# Fitting a minibinder to the helical surface of a peptidase

A surface built from helices and loops poses a mixed chemical problem. Nonpolar side chains lie beside charged and polar ones, and a binder must repay any water it strips from the polar groups with interactions of its own. Here the surface belonged to pyrrolidone-carboxylate peptidase 2 from Photorhabdus laumondii subsp. laumondii, and its partner was a 68-residue minibinder.

Target sequence: MTTQKTVLITGFEPFGKETINPSWEAAKQLQGRELCGARVEARQLPCVFDVSLACLYAAIDDVQPDLVIAVGQAGGRPNITVERVAININDASIPDNQGNQPINTPIVATGPAAYFATLPINAIVKGLRDAGVPASISQTAGTFVCNHVMYGLLHHLACIYPEIRGGVLHIPYLPEQAARYSGTPSMALETVITALEIAIDEALKNSEDIANNGDTAH

Starting binder: MERFSKEEIRAIAREYGIERFFRFRGRPRRRQLLALATYLESRRPERPSRAVRRLLRLLERYRRRRRR

Modelled complex:
Amino acid sequence: MTTQKTVLITGFEPFGKETINPSWEAAKQLQGRELCGARVEARQLPCVFDVSLACLYAAIDDVQPDLVIAVGQAGGRPNITVERVAININDASIPDNQGNQPINTPIVATGPAAYFATLPINAIVKGLRDAGVPASISQTAGTFVCNHVMYGLLHHLACIYPEIRGGVLHIPYLPEQAARYSGTPSMALETVITALEIAIDEALKNSEDIANNGDTAH
Amino acid sequence: MERFSKEEIRAIAREYGIERFFRFRGRPRRRQLLALATYLESRRPERPSRAVRRLLRLLERYRRRRRR
């Protein structure tokens, strides 16, 4: 009996002043699809410090994935960003969905200062750009719930499931969100869905990252 | 390897408000125990119960076997 690989993709609840979260709007469209021979399972995480990690860890146990990609909203960013690193800090500029607002506290008090993504981030960015999707590597996932989830994910994988690779992608506002703000960049939902499919494909095809993503020097 | 009853694990999960995320189809699986233990590590309980301490020791022993 052959064992099909499984990809866990997560999005978040809406937070702040937004009534949707593009990460969930896109991720939920992938539920149950077969991509590159792998089955995709989508789950929504609460936008709540600590509780988001409990939900994520339970989802990993339930799904038993070979690959984990958490997707977050990065309103104001003009392109898909693949996060290189999560840092061991909660420093919330706004309260989360349950009113928690940790300031300059560690995510895991005894953990290292940072974890690098274990996704092939250069291959992902190159695959996106080759398909006409604007993308780059981001050097910071921030210090709100998305970084919290990335750090906690990578800590959990490093400690418990070193064979599972994972990381975070941040996506722009959808047009209907951005329309409420002057001069705010956006990306159509269909483009974001395509981007997530490409990211999954590149992560499944590349056990090791590539040296160059084709990024333009500044 | 230490064994945990469903009742013990549900009680811990309820104490931390996360019971809705831990579902069981029998005895708690090792991965469920490790997932809960990893979560508890990040919460840094001040006065952990005996059951919580047992879970944290399970995680510690698991990591030692995998470290080199």

All structures and binding changes described here were computational predictions, not experimental observations. Each candidate was made from the best design so far, called the parent, and compared with it. Replacements always refer to the binder.

## The length of helix 2

Arg31Ile, in the binder's second helix, was predicted to be an affinity-reducing change. It exchanged a flexible cation for a branched hydrocarbon, but neither design could be placed reliably on the target, so no contact explained the loss.

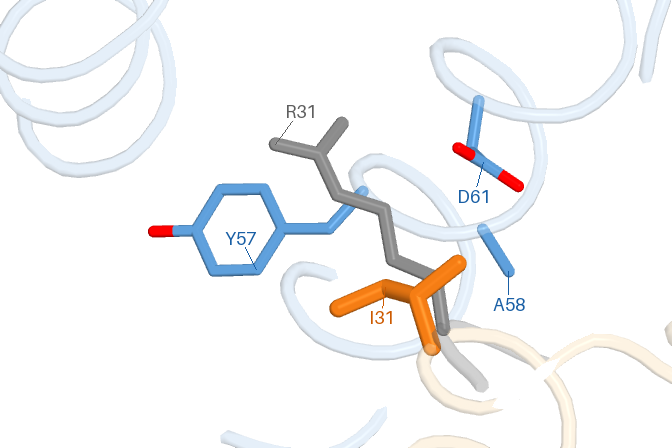
Arg31Ile near target Tyr57, Ala58 and Asp61, with the parent overlaid on the candidate's pose; the old side chain is gray, the new one orange and target residues blue. Dashes in these pictures mark polar contacts in a single prediction; a bond that most other predictions lack is treated as absent in the text.

Arg31Gly/Gln32Asp was set against the parent, and its computed binding was inferior. The binding geometry remained uncertain. Glycine and aspartate both tend to destabilize a helix interior, but neither could be singled out.

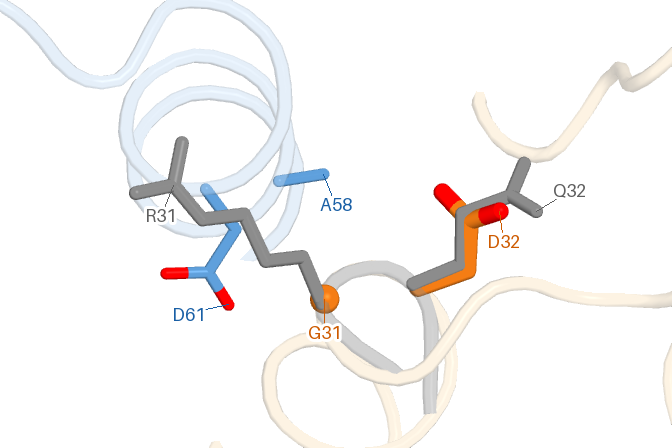
Arg31Gly/Gln32Asp near target Ala58 and Asp61, with the parent overlaid on the candidate's pose.

Thr38Ser seemed to leave predicted affinity about intact. It removed a methyl group from helix 2 without yielding a dependable pose, and threonine stayed.

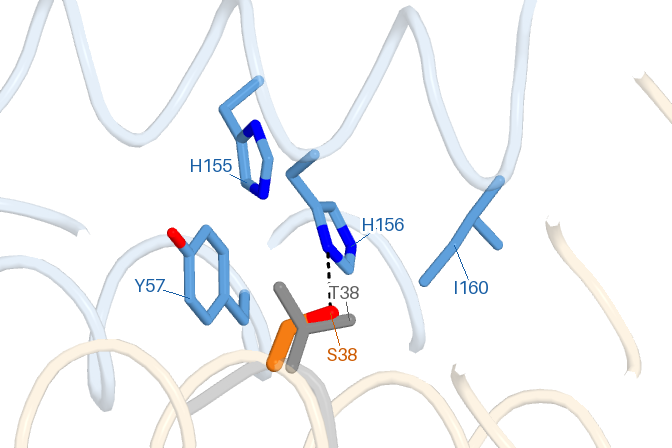
Thr38Ser with target Tyr57, His155, His156 and Ile160.

On the next prediction, Ser42Gln would make binding little different. A longer polar side chain, one turn farther along, still left the complex undefined, and the starting design remained the parent.

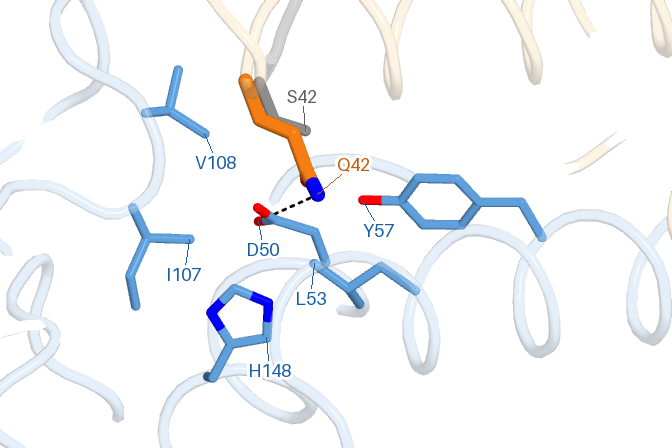
Ser42Gln with target Asp50, Leu53, Tyr57 and Val108.

With Arg43Leu/Leu58Phe, the binder was expected to bind far more readily. A credible pose emerged, in which Leu43 of helix 2 rested against target Asp50, while Phe58 of helix 3 made no lasting target contact. Leucine may have improved the fit, or phenylalanine the binder's own fold; their contributions were not separated. This candidate became the parent.

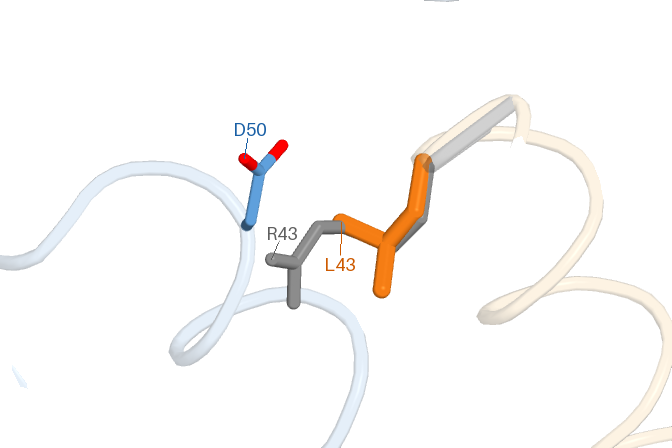
Arg43Leu beside target Asp50.

## Opposite target Tyr57 and Asp61

In the modelled complex, Ala35His was a strongly affinity-reducing change. Ala35 of helix 2 had lain against target Tyr57, and with histidine the binder lost its defined placement. The helix probably approached too closely there to admit an imidazole ring.

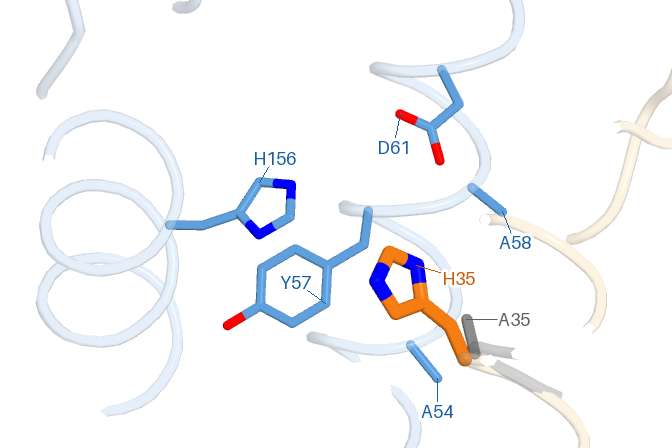
Ala35His near target Ala54, Tyr57 and Ala58, with the parent overlaid on the candidate's pose.

Compared with the parent, Arg31Thr/Arg44Phe was nearly indistinguishable in predicted binding. Binder Arg31 had touched target Asp61, Gln64 and Tyr161; threonine instead met Ala58 and Asp61, hydrogen-bonding to the latter. The binder's loop residue 44 lost its contact with target Ala109. Because the pose also changed, these were more than local exchanges, and neither replacement was kept.

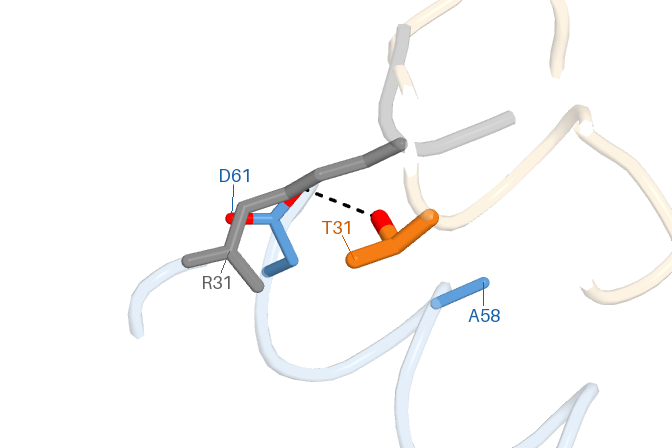
Arg31Thr near target Ala58 and Asp61, with the parent overlaid on the candidate's pose.

Ala35Gly/Arg66Met appeared to diminish computed affinity greatly, and no reliable pose survived. Glycine lacked the methyl that had met target Tyr57. Methionine replaced a helix 3 arginine that had contacted target Pro162 and formed a salt bridge with Glu163. Either loss, or the flexibility of glycine, could have been responsible.

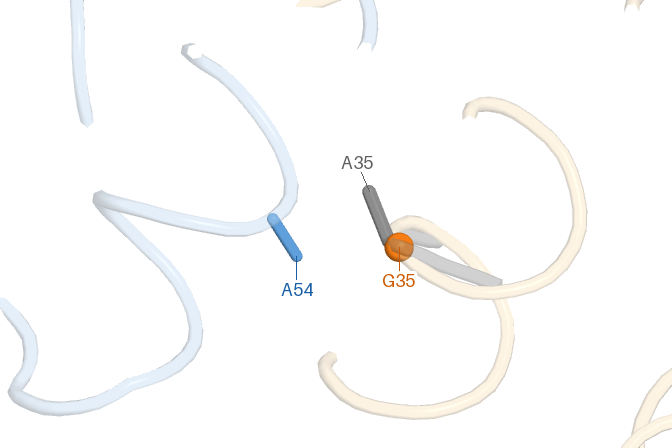
Ala35Gly near target Ala54, with the parent overlaid on the candidate's pose.

## The far end of helix 2

Ser42Val was predicted to make binding stronger. Serine had only grazed target Asp50, Ile107 and Val108, whereas valine settled against Leu53, suggesting that a compact nonpolar group suited this spot. Binder Phe21 also gained contact with target Ala54, although Gln32 lost its packing and backbone hydrogen bond with target Asp61, and Leu43 left target Asp50. Valine was carried forward.

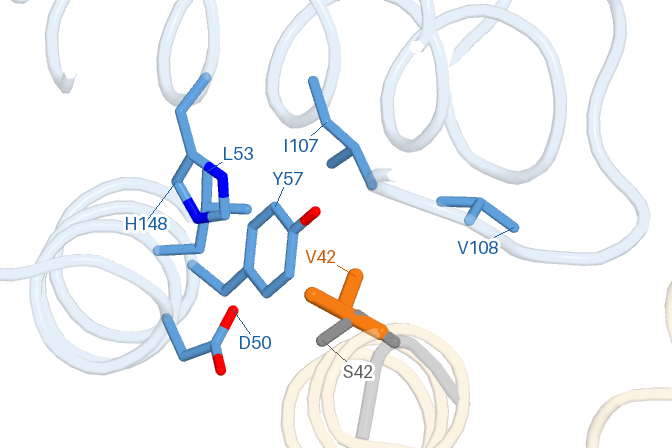
Ser42Val with target Asp50, Leu53, Ile107 and Val108.

Carrying Val42Tyr/Arg63Phe, the binder was expected to bind much less readily. In the parent, Val42 had met target Leu53, while Arg63 of helix 3 had hydrogen-bonded to target His155 and leaned on Cys159. The candidate could not be positioned with confidence. Crowding by tyrosine and loss of the arginine's hydrogen bond were both plausible causes.

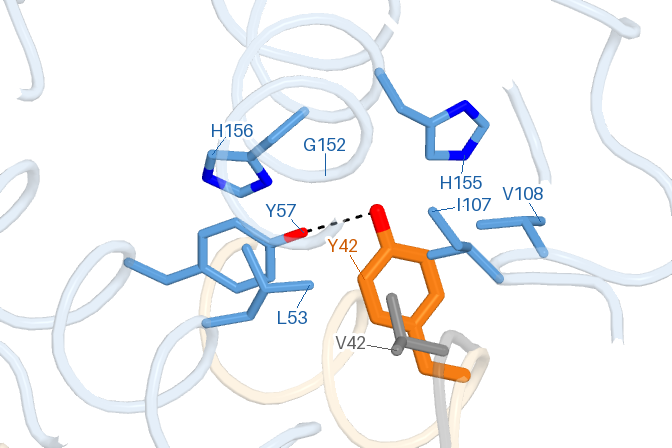
Val42Tyr with target Leu53, Tyr57, Val108 and His156.

## Around target Ala58, Asp61 and Ile160

Phe22Ile/Arg68Val, both in binder loops, was modelled as a strongly affinity-reducing change. Phe22 had covered target Ala58, but isoleucine held no stable contact; residue 68 had none in either form. Binder Phe21 shifted from target Val51 to Ala58, Arg31 traded target Gln64 for Ile160 and a salt bridge with Glu163, and Ala35 left target Tyr57. Losing the ring was the likelier cause, though it was not tested alone.

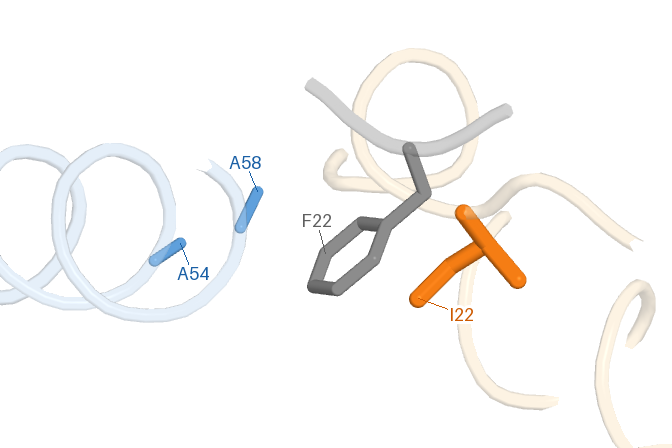
Phe22Ile with target Ala54 and Ala58.

Set against the parent, Leu34Tyr was far inferior in computed binding. Both side chains reached target Ile160 from helix 2. Binder Leu59 gained contact with that residue, Tyr62 hydrogen-bonded to its backbone, and Gln32 recovered its backbone hydrogen bond with target Asp61. Binder Phe22, however, parted from target Ala58. The larger ring may have disturbed packing that mattered more than these additions.

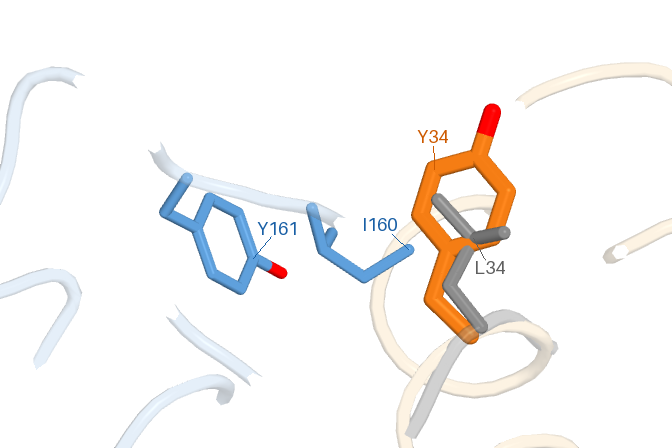
Leu34Tyr with target Ile160 and Tyr161.

Arg20Met/Tyr62Leu seemed to diminish predicted affinity sharply. The binder's loop residue 20 lost a marginal contact with target Val51. In helix 3, Tyr62 had rested on target Ile160, which leucine only brushed. Hydrogen bonds gained by binder Gln32 and Arg66, to target Asp61 and the Ile160 backbone respectively, did not compensate. The reach of the aromatic ring may have mattered, although the paired replacement left this uncertain.

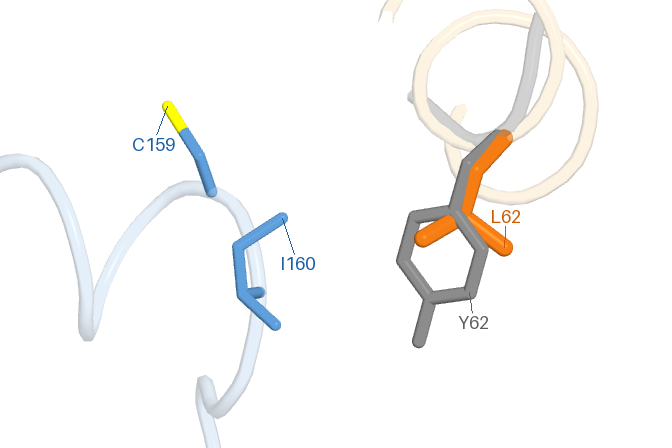
Tyr62Leu with target Cys159 and Ile160.

According to the calculation, Gln32Tyr would make binding weaker. Glutamine had scarcely reached target Asp61, whereas tyrosine lay against it and made a backbone hydrogen bond. Binder Phe22 also gained target Ala54, and Arg31 hydrogen-bonded to target Tyr161. These added contacts did not explain the decline, and the parent was retained.

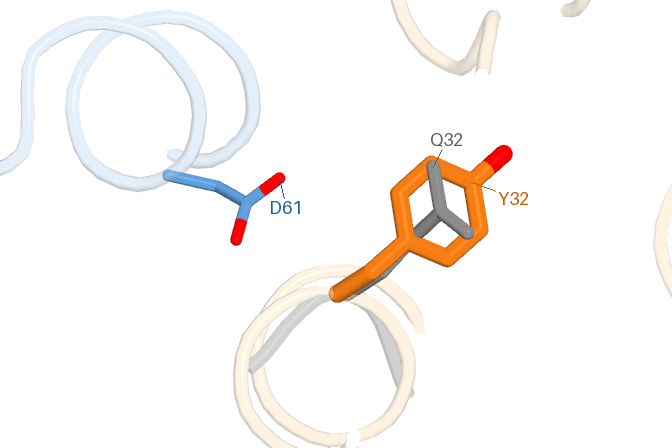
Gln32Tyr beside target Asp61.

## Around target Asp50 and Ala54

With Val42Arg, the binder was predicted to bind far less readily. Arginine gave up valine's contact with target Leu53, instead lying against Asp50 in a salt bridge and hydrogen-bonding to the target's Phe49 backbone, in a different pose. These polar interactions, which compete with water, were apparently a poor exchange for the original nonpolar fit.

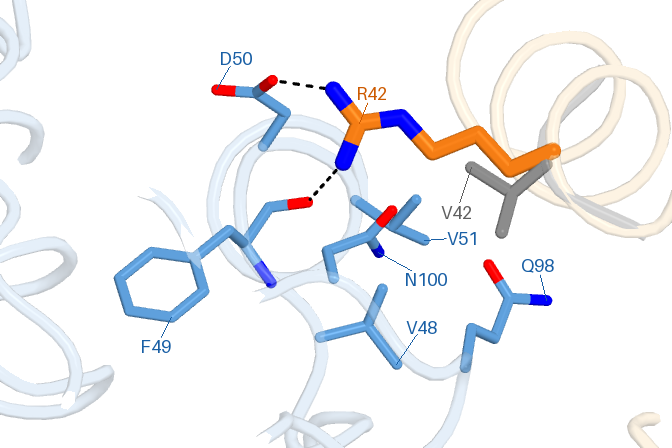
Val42Arg near target Phe49, Asp50 and Val51, with the parent overlaid on the candidate's pose.

For the modelled complex, Ile18Val was an affinity-enhancing change. This loop residue touched target Ala54 both before and after, while binder Leu43 regained target Asp50. Removing one carbon perhaps let the binder seat more comfortably. This candidate became the parent.

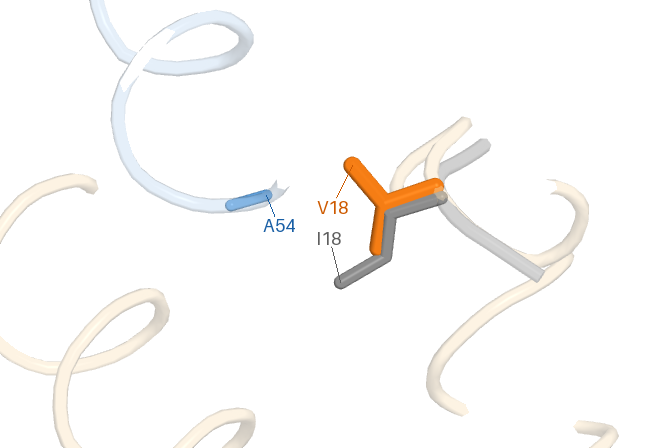
Ile18Val beside target Ala54.

Ile9Ala/Tyr39Phe was set against that parent, and its predicted binding was slightly superior. Residue 9, in helix 1, had no persistent target contact in either form. In helix 2, Phe39 kept tyrosine's contacts with target Asp50, Ala54 and Tyr57, suggesting that the hydroxyl was dispensable. Binder Phe22 gained target Ala54, and Arg31 hydrogen-bonded to target Gln64. Both replacements were kept, though neither could be credited alone.

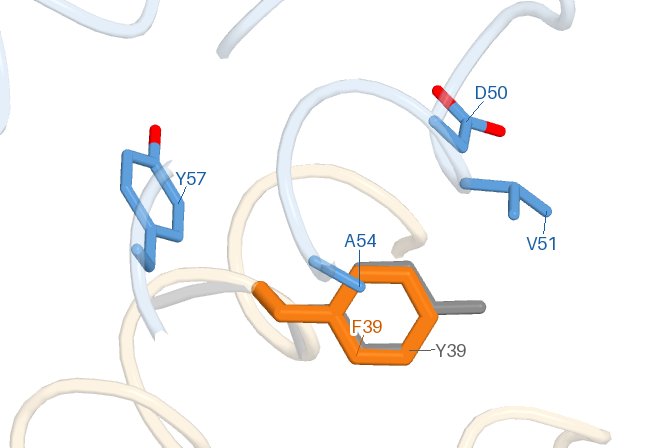
Tyr39Phe with target Asp50, Val51, Ala54 and Tyr57.

## The interface as a whole

That candidate was the best overall. It carried Ile9Ala/Ile18Val/Tyr39Phe/Ser42Val/Arg43Leu/Leu58Phe, had a confidently modelled interface and was predicted to bind far better than the starting design.

Final binder: MERFSKEEARAIAREYGVERFFRFRGRPRRRQLLALATFLEVLRPERPSRAVRRLLRFLERYRRRRRR

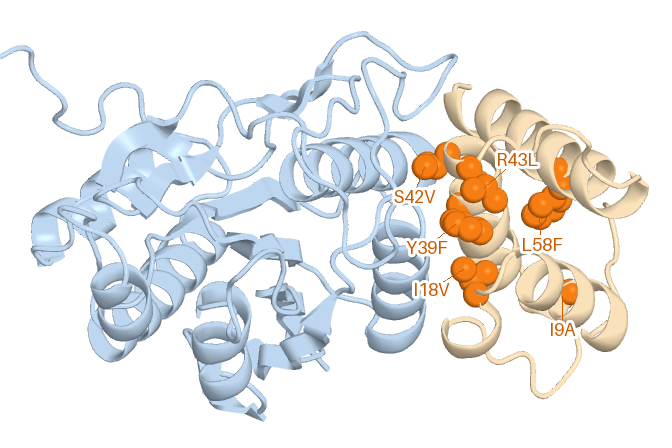
The final complex, with the target pale blue, the binder pale orange and side chains that differ from the start as orange spheres.

The predictions favored closely fitted nonpolar side chains against the target stretch from Asp50 to Ala58. On the binder, that meant compact valines at 18 and 42, alanine at 35, leucine at 43 and aromatic rings at 21, 22 and 39. Binder Leu34 and Tyr62 covered a second patch at target Ile160. Polar links accompanied this packing: binder Arg29 to target Asp61, Arg31 to target Gln64, Thr38 to target His156, and Glu41 and Arg63 to target His155. Several of these preferences rested only on the modelled structure or on paired replacements.

The predictions argued most directly against histidine at 35, tyrosine at 32 or 34, and arginine at 42. Less certainly, they disfavored glycine at 35, tyrosine at 42, and removal of the rings at 22 and 62 or the arginines at 63 and 66. Overall, they favored side chains sized to the surface over larger ones that brought extra hydrogen bonds or a salt bridge.